# Designing a minibinder against Gene 22 protein

The target is Gene 22 protein: MARMPRVQAVAAPILRSDPRLEGVTVTTWVPDVDFREFPMINLRRIGGTRNPNAPTLHTLPVVEMTAYTRDGLIETEELYETALEVLYDAVENGTQTPAGYLTSIFETMGATQFSSLYQDSWRIQGLIRLGVRRPRTTL

The starting minibinder is: SLTPEDRRLASRWMAIKRMEERLAREYASAGGDPRAFERYANRLYDRAMALPDDASRARLMRNAMRDLDQAVRALRRRVARRSGGSGQ

This is the structural model for those sequences.
């Protein structure tokens, strides 16, 4: 039986391919401080479950999404909101990726500012539950 | 809609992130390398995500933050001894 896709393997291509995020580096782990490119969106799964009604077909991971810029707090908030809008649109449109697609989106913690640990950027992050399925086009 | 499970995960994650943020500041103030701290935190996250469930991940993260807190306190004490010196 095929393994369920990683949520980042679905969400990252969606963010990388959207023209509203042109020039934004999308990462699934935080690069070392010497190799960071800004503006940046980072996606890290922090939890979530399989759907108990369909545990081999549908998962409900929770993702920490973080926006980083050197431009300012407002610019970083706007980057986060743009990334969020791209994900909302992908759910509504059923956007397909090679790894699967997003079936649902729910903000479980709204955008919150955290201090930069290295003082290199403004950071806005939130928690989002994303429903995930394998690609529809297979047989 | 927001479930009790959603609230528990968000609360646990927020608490861990706030402690991490505080410890990073304290480590840097004591002369620690912020790059080393951040590399450690990222490796810790990777180890936690290898665990099968949220309870195991939360436990690993809490234990790691406690251990890191103790290490940061020890560093601060060493720096304080070098800076303060005892009067003789």
């Amino acid at each position: 039986m095929a393994r369920m896709p990683r949520v980042q393997a679905v969400a990252a291509p969606i963010l990388r391919s959207d023209p509203r995020l042109e020039g934004v580096t999308v990462t699934t782990w935080v690069p070392d401080v010497d190799f960071r490119e800004f503006p940046m969106i980072n996606l890290r799964r922090i939890g979530g479950t399989r759907n108990p009604n369909a545990p081999t077909l549908h998962t409900l991971p929770v993702v920490e999404m973080t926006a980083y810029t050197r431009d300012g707090l407002i610019e970083t908030e706007e980057l986060y909101e743009t990334a969020l809008e791209v994900l909302y649109d992908a759910v509504e449109n059923g956007t397909q990726t090679p790894a699967g697609y997003l079936t649902s989106i729910f903000e479980t913690m709204g955008a919150t500012q955290f201090s930069s640990l290295y003082q290199d950027s403004w950071r806005i992050q939130g928690l989002i539950r994303l429903g995930v399925r394998r690609p529809r086009t297979t047989l | 809609s927001l479930t009790p499970e959603d609230r528990r995960l968000a609360s646990r994650w927020m608490a861990i992130k706030r402690m991490e943020e505080r410890l990073a500041r304290e480590y840097a103030s004591a002369g620690g390398d912020p790059r080393a701290f951040e590399r450690y935190a990222n490796r810790l996250y990777d180890r936690a995500m290898a665990l099968p469930d949220d309870a195991s991940r939360a436990r690993l993260m809490r234990n790691a933050m406690r251990d890191l807190d103790q290490a940061v306190r020890a560093l601060r004490r060493r720096v304080a001894r070098r800076s303060g010196g005892s009067g003789q």

All structures and effects on binding here are computed, so read them as plausible predictions rather than measurements.

## Around target E64 and R36

The first trial, K17H/R35L, makes predicted binding much weaker. Binder K17 starts out salt-bridged to target E64 and resting on F114, while binder R35 pairs with target D34 and lies against V33 and Y118. The variant cannot be placed reliably on the target. Leucine is neutral and histidine mostly so, which probably costs both salt bridges. The starting design remains the incumbent, the best so far and the basis for the next trial.

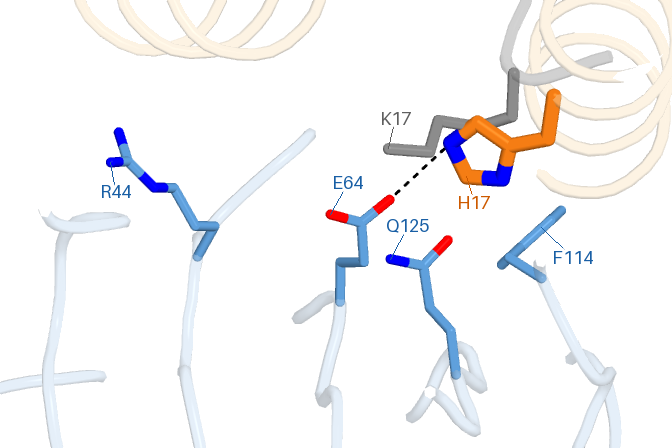
K17H near target R44, E64, F114 and Q125, with the old side chain gray, the new one orange and target residues blue. Dashes in these pictures mark polar contacts in a single prediction; the text follows the consensus of the predictions, so the two can differ.

The short version for M19A/E38D: likely better binding. Binder position 19 makes no consistent contact either way. Binder E38 pairs with target R36 and R123 and touches L117; the shorter D38 keeps the R36 bridge and settles against V33 and Y118. Aspartate may simply fit this loop region better, though the trial does not isolate it. Both substitutions enter the incumbent.

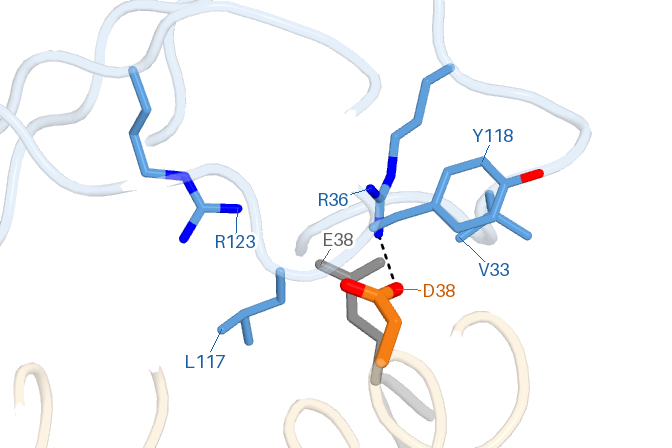
E38D among target V33, R36, L117, Y118 and R123.

Modelling S1Y/D38S suggests poorer binding to the target. Binder position 1 only grazes target F106 and R129 with either side chain. Binder S38 trades the salt bridge to target R36 for a hydrogen bond and loses V33 and Y118. The missing charge is a plausible cause, and extra contacts at binder W13 do not make up the difference.

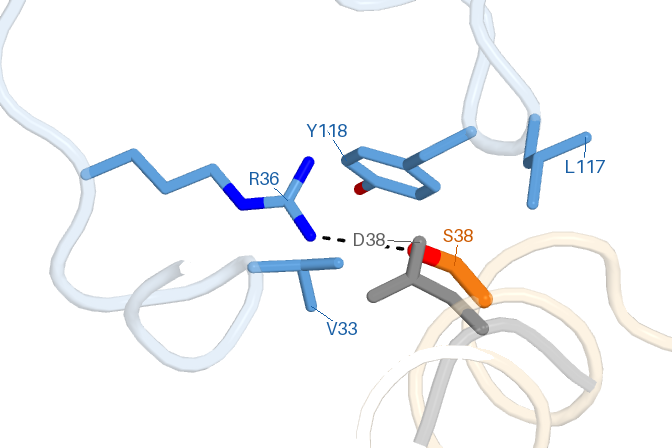
D38S beside target V33, R36, L117 and Y118.

## The target's F114 loop and R44 strand

Per the predictions, L2M/E21H appears to compromise binding. Binder M2 keeps target T108 but loses F106. Binder E21 lies against target F114 and S115 and hydrogen-bonds to the S115 backbone, whereas H21 only brushes S115. Binder R18 also leaves target F114. Despite gains at binder W13 and A24, each substitution gives up something that could explain the drop.

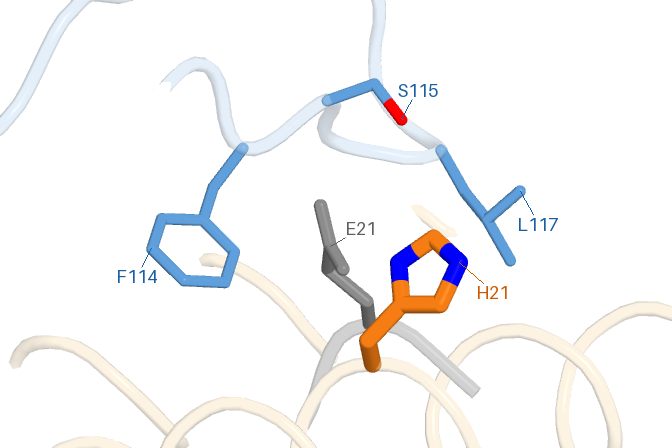
E21H next to target F114, S115 and L117.

Y45W/G85R makes predicted binding stronger. Binder W45 rests on target R44 as the tyrosine does, and position 85 has no lasting contact before or after. The larger ring may offer arginine a better surface to lie against. Meanwhile, binder W13 adds target M109, F114 and Q125, and binder R39 loses its bridge to target D34. The incumbent now carries M19A/E38D/Y45W/G85R.

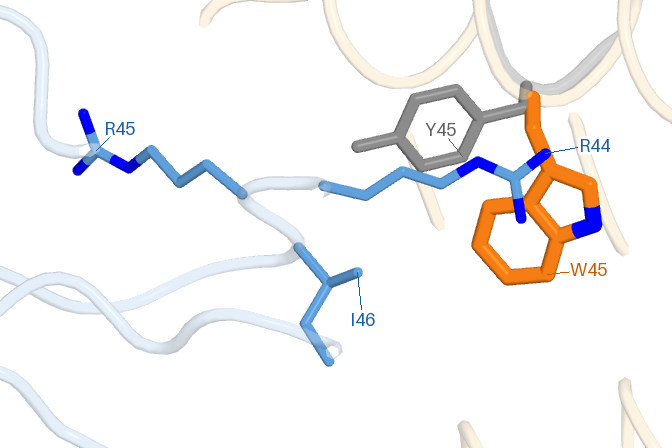
Y45W alongside target R44, R45 and I46.

The short version for E21Q/M49F: likely worse binding. Binder Q21 keeps the glutamate's contacts, and F49 spreads over target R44, R45 and I46, where methionine hardly reaches R45. Those local contacts do not explain the result. The cost may lie in the lost charge, or in binder R18 and P34 slipping off target F114 and Y118, respectively.

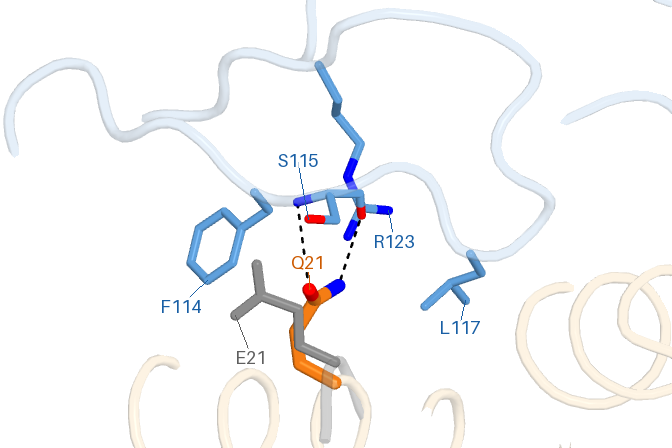
E21Q with target F114, S115, L117 and R123.

## The patch at target T108 and the loops beyond

Modelling D6L/R57D suggests poorer binding. Binder L6 still touches target T108 and R129 but cannot form the aspartate's salt bridge to R129. At binder position 57, a hydrogen bond to the target I46 backbone gives way to contact with T49. Binder K17 also loses its bridge to target E64, and these polar losses seem to outweigh new contacts along the binder's first helix.

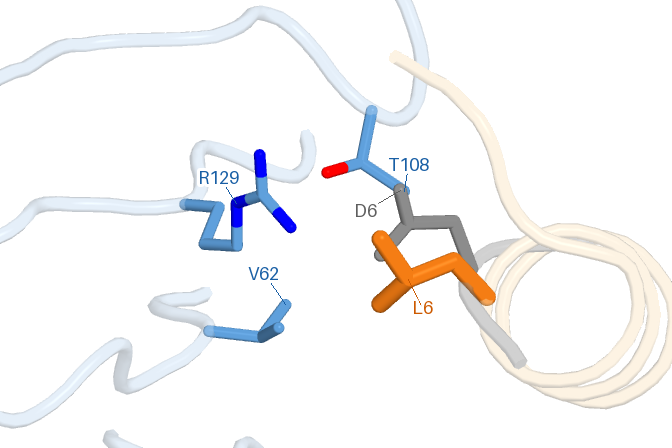
D6L near target V62, T108 and R129.

Per the predictions, L2Q/A10P appears to compromise binding severely, and no dependable complex emerges. In the incumbent, binder L2 covers target F106 and T108, while A10 sits just within reach of T108, M109 and L127. Glutamine would make a hydrophobic contact more polar, and proline probably distorts the first helix. Either could be responsible.

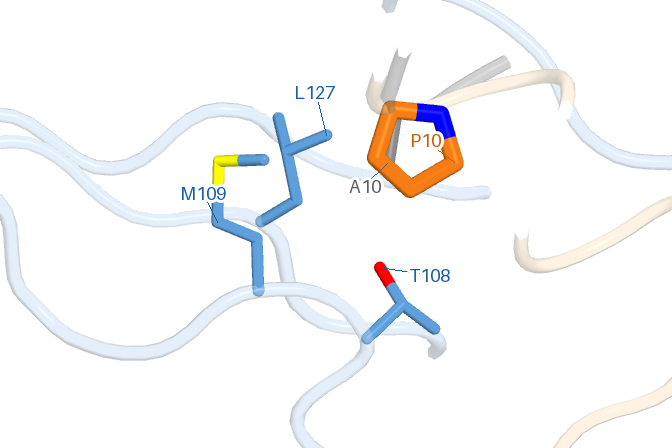
A10P, laid onto the incumbent's pose, near target T108, M109 and L127.

D6Q/D38R makes predicted binding much weaker, leaving the binder's position unresolved. Binder D6 and D38 normally pair with target R129 and R36, respectively. Glutamine neutralizes one acid, and arginine puts a positive charge opposite target R36, so lost charge complementarity is the natural reading.

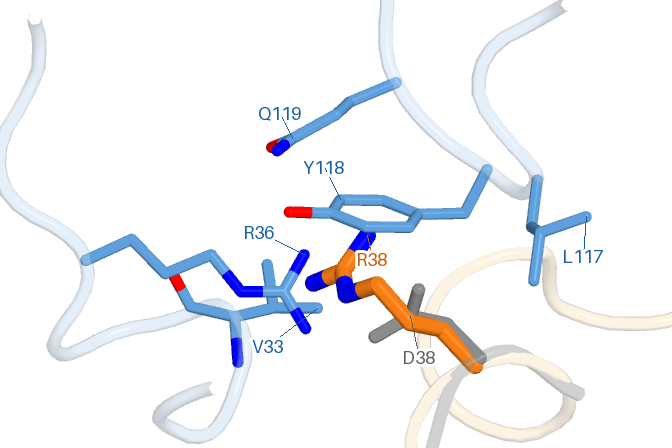
D38R, laid onto the incumbent's pose, among target V33, R36, L117, Y118 and Q119.

The short version for R18A/E20D: likely much worse binding. Binder A18 loses the arginine's contact with target F114, and D20 loses the glutamate's faint touch on L117. Binder E21 also comes off target F114, and binder L9 off target I46, although the second helix gains salt bridges. Poorer coverage of F114 may matter, as may aspartate's low helix propensity.

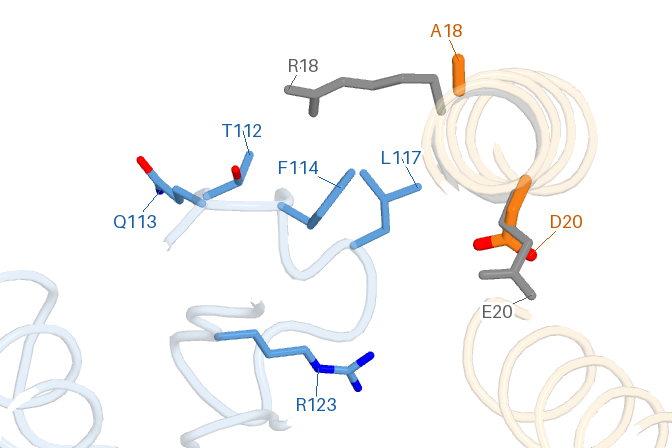
R18A/E20D with target T112, Q113, F114, L117 and R123.

## The central strands and their flanks

Per the predictions, W13L/R35N appears to damage binding badly, with no trustworthy bound arrangement. In the incumbent, binder W13 spans target I46, E64, M109, F114, Q125 and L127 and hydrogen-bonds to E64. A leucine side chain can neither cover that area nor donate that bond. However, binder N35 also gives up the charge that pairs with target D34, so the blame cannot go to W13L alone.

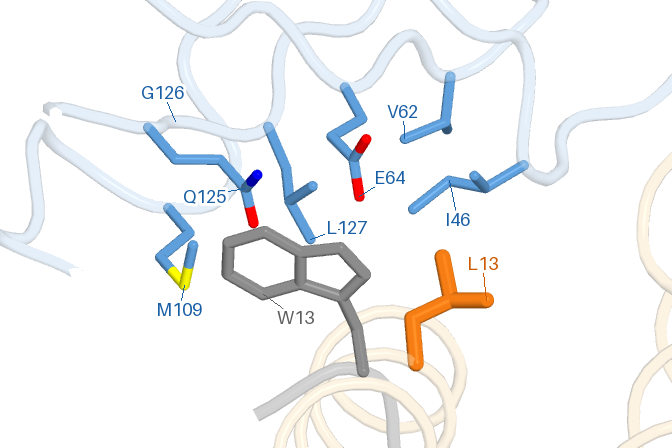
W13L amid target I46, V62, E64, M109, Q125 and L127.

E21D/R43L makes predicted binding weaker. Binder position 43 has no regular partner on the target in either form. Binder D21 keeps target F114 but loses S115 and its backbone hydrogen bond, while binder R18 again leaves F114. Since aspartate preserves the charge at position 21, its shorter reach is a likely problem.

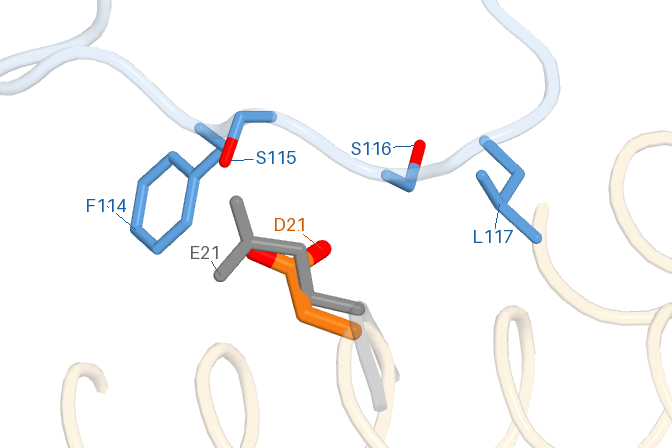
E21D beside target F114, S115, S116 and L117.

Modelling K17G/N42M suggests far poorer binding and yields no convincing placement. Although close to the positive target residues R44 and R123, binder K17 bridges to target E64, hydrogen-bonds to Q125 and touches F114. Binder N42 meets target V30 and hydrogen-bonds to R44. Neither replacement can be expected to keep those polar links, and glycine may also loosen the helix.

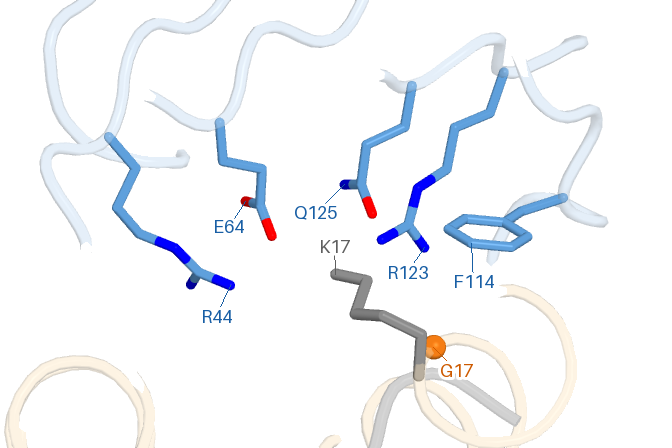
K17G near target R44, E64, F114, R123 and Q125.

Per the predictions, L2V/D6A appears to weaken binding sharply. The complex is too uncertain to read contacts from. Both substitutions shorten binder side chains that meet target T108: valine may fall short of target F106, and alanine cannot pair with R129. Together they probably release the binder's N-terminal end.

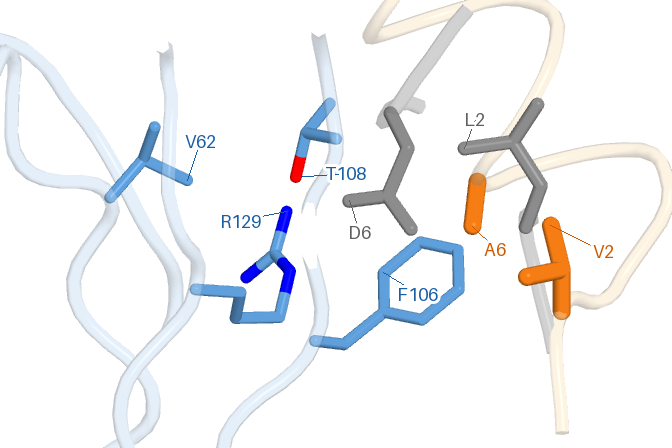
L2V/D6A with target V62, F106, T108 and R129.

L9R/R35Y makes predicted binding much weaker, again without a reliable pose. Binder L9 normally nestles against target I46, G47 and V62, a nonpolar patch that should suit a charged arginine poorly. Binder Y35 cannot make the salt bridge to target D34. Every substitution of binder R35 so far accompanies another potentially disruptive one, so its own importance is uncertain.

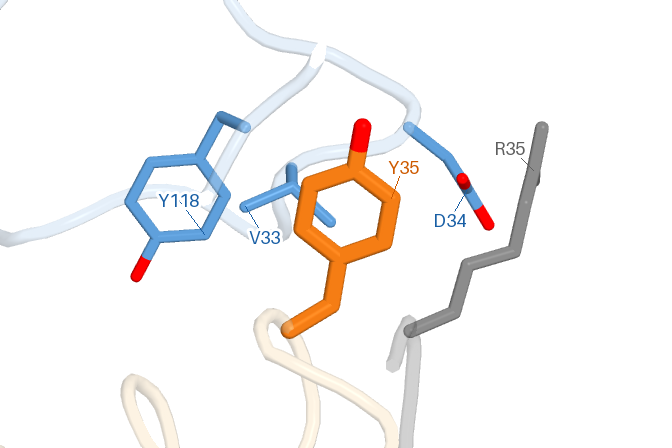
R35Y next to target V33, D34 and Y118.

## The target's R44 to G47 strand and R36 loop

The short version for W45I/M49L: likely worse binding. Binder I45 still touches target R44, binder L49 reaches target R44 and I46, and binder D46 gains a salt bridge to R44. Yet binder W13 loses target M109, F114 and Q125, the same contacts that arrive with Y45W/G85R. The large ring at binder position 45 may therefore influence how the first helix sits.

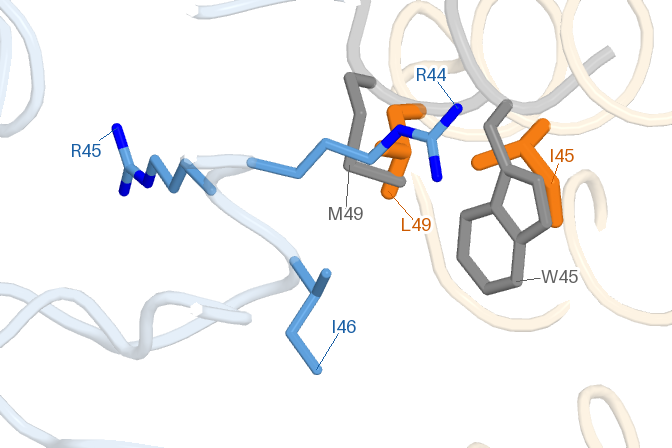
W45I/M49L along target R44, R45 and I46.

Modelling D38E/W45Y suggests far poorer binding. Both binder positions return to their starting residues. E38 keeps the bridge to target R36 but shifts from Y118 to L117, and Y45 stays on target R44, adding a hydrogen bond to the R45 backbone. Binder K17 loses its bond to target Q125. These modest changes hardly explain so large a drop. Still, M19A and G85R remain in place, which supports crediting D38 and W45 as a pair for the earlier gains.

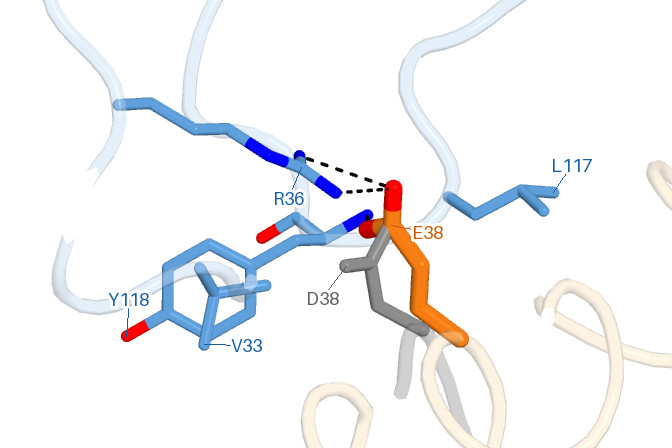
D38E among target V33, R36, L117 and Y118.

Per the predictions, A10W/R57Y appears to compromise binding. Binder W10 now presses on target M109 while binder M14 loses it, which suggests one side chain displacing another. Binder Y57 touches target I46 but lacks the arginine's hydrogen bond to its backbone. The added bulk does not seem to repay these losses, and the incumbent stands.

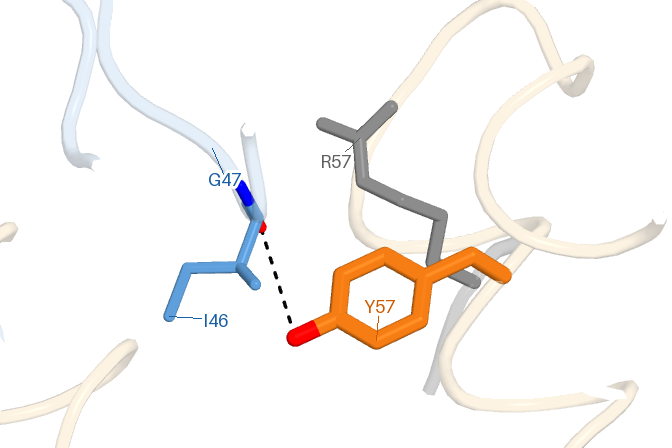
R57Y beside target I46 and G47.

## The interface as a whole

The best design overall carries M19A/E38D/Y45W/G85R. Its interface is confidently modelled, and it is predicted to bind far better than the starting design.

Its sequence is: SLTPEDRRLASRWMAIKRAEERLAREYASAGGDPRAFDRYANRLWDRAMALPDDASRARLMRNAMRDLDQAVRALRRRVARRSGRSGQ

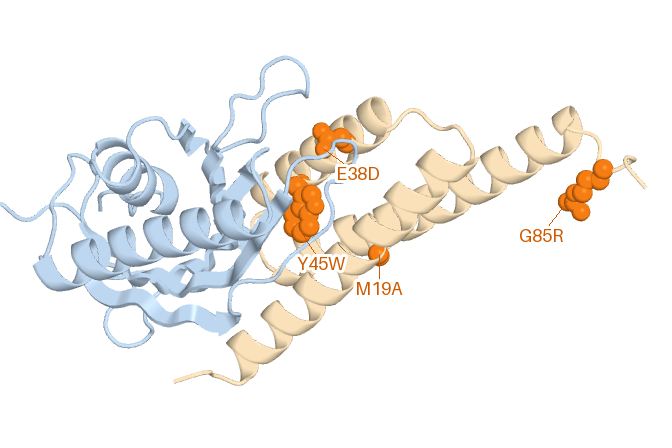
The whole final complex, with the target pale blue, the binder pale orange and the side chains that differ from the start as orange spheres.

Because every trial pairs two substitutions, the preferences of single positions are inferences. On the binder's first helix, the predictions favor a broad aromatic at W13 over the target's central strands, with L9 on the neighboring nonpolar patch and K17 opposite target E64. Binder L2 and D6 hold one end at target F106, T108 and R129. The long side chains of binder R18 and E21 hold the other at target F114 and S115.

On the second helix, they favor a short acid, D38, facing target R36, together with a large aromatic, W45, against target R44. Binder R35, N42 and, on the third helix, R57 supply polar links that look worth keeping.

The predictions disfavor neutralizing or reversing paired charges, putting proline or glycine in the first helix, burying a charge at binder position 9, and shrinking either interface tryptophan. Histidine, glutamine and aspartate at binder position 21 all appear in poorer variants. Extra contact alone is no guide either: several variants gain packing in one place, give up an established interaction in another, and are predicted to bind less well.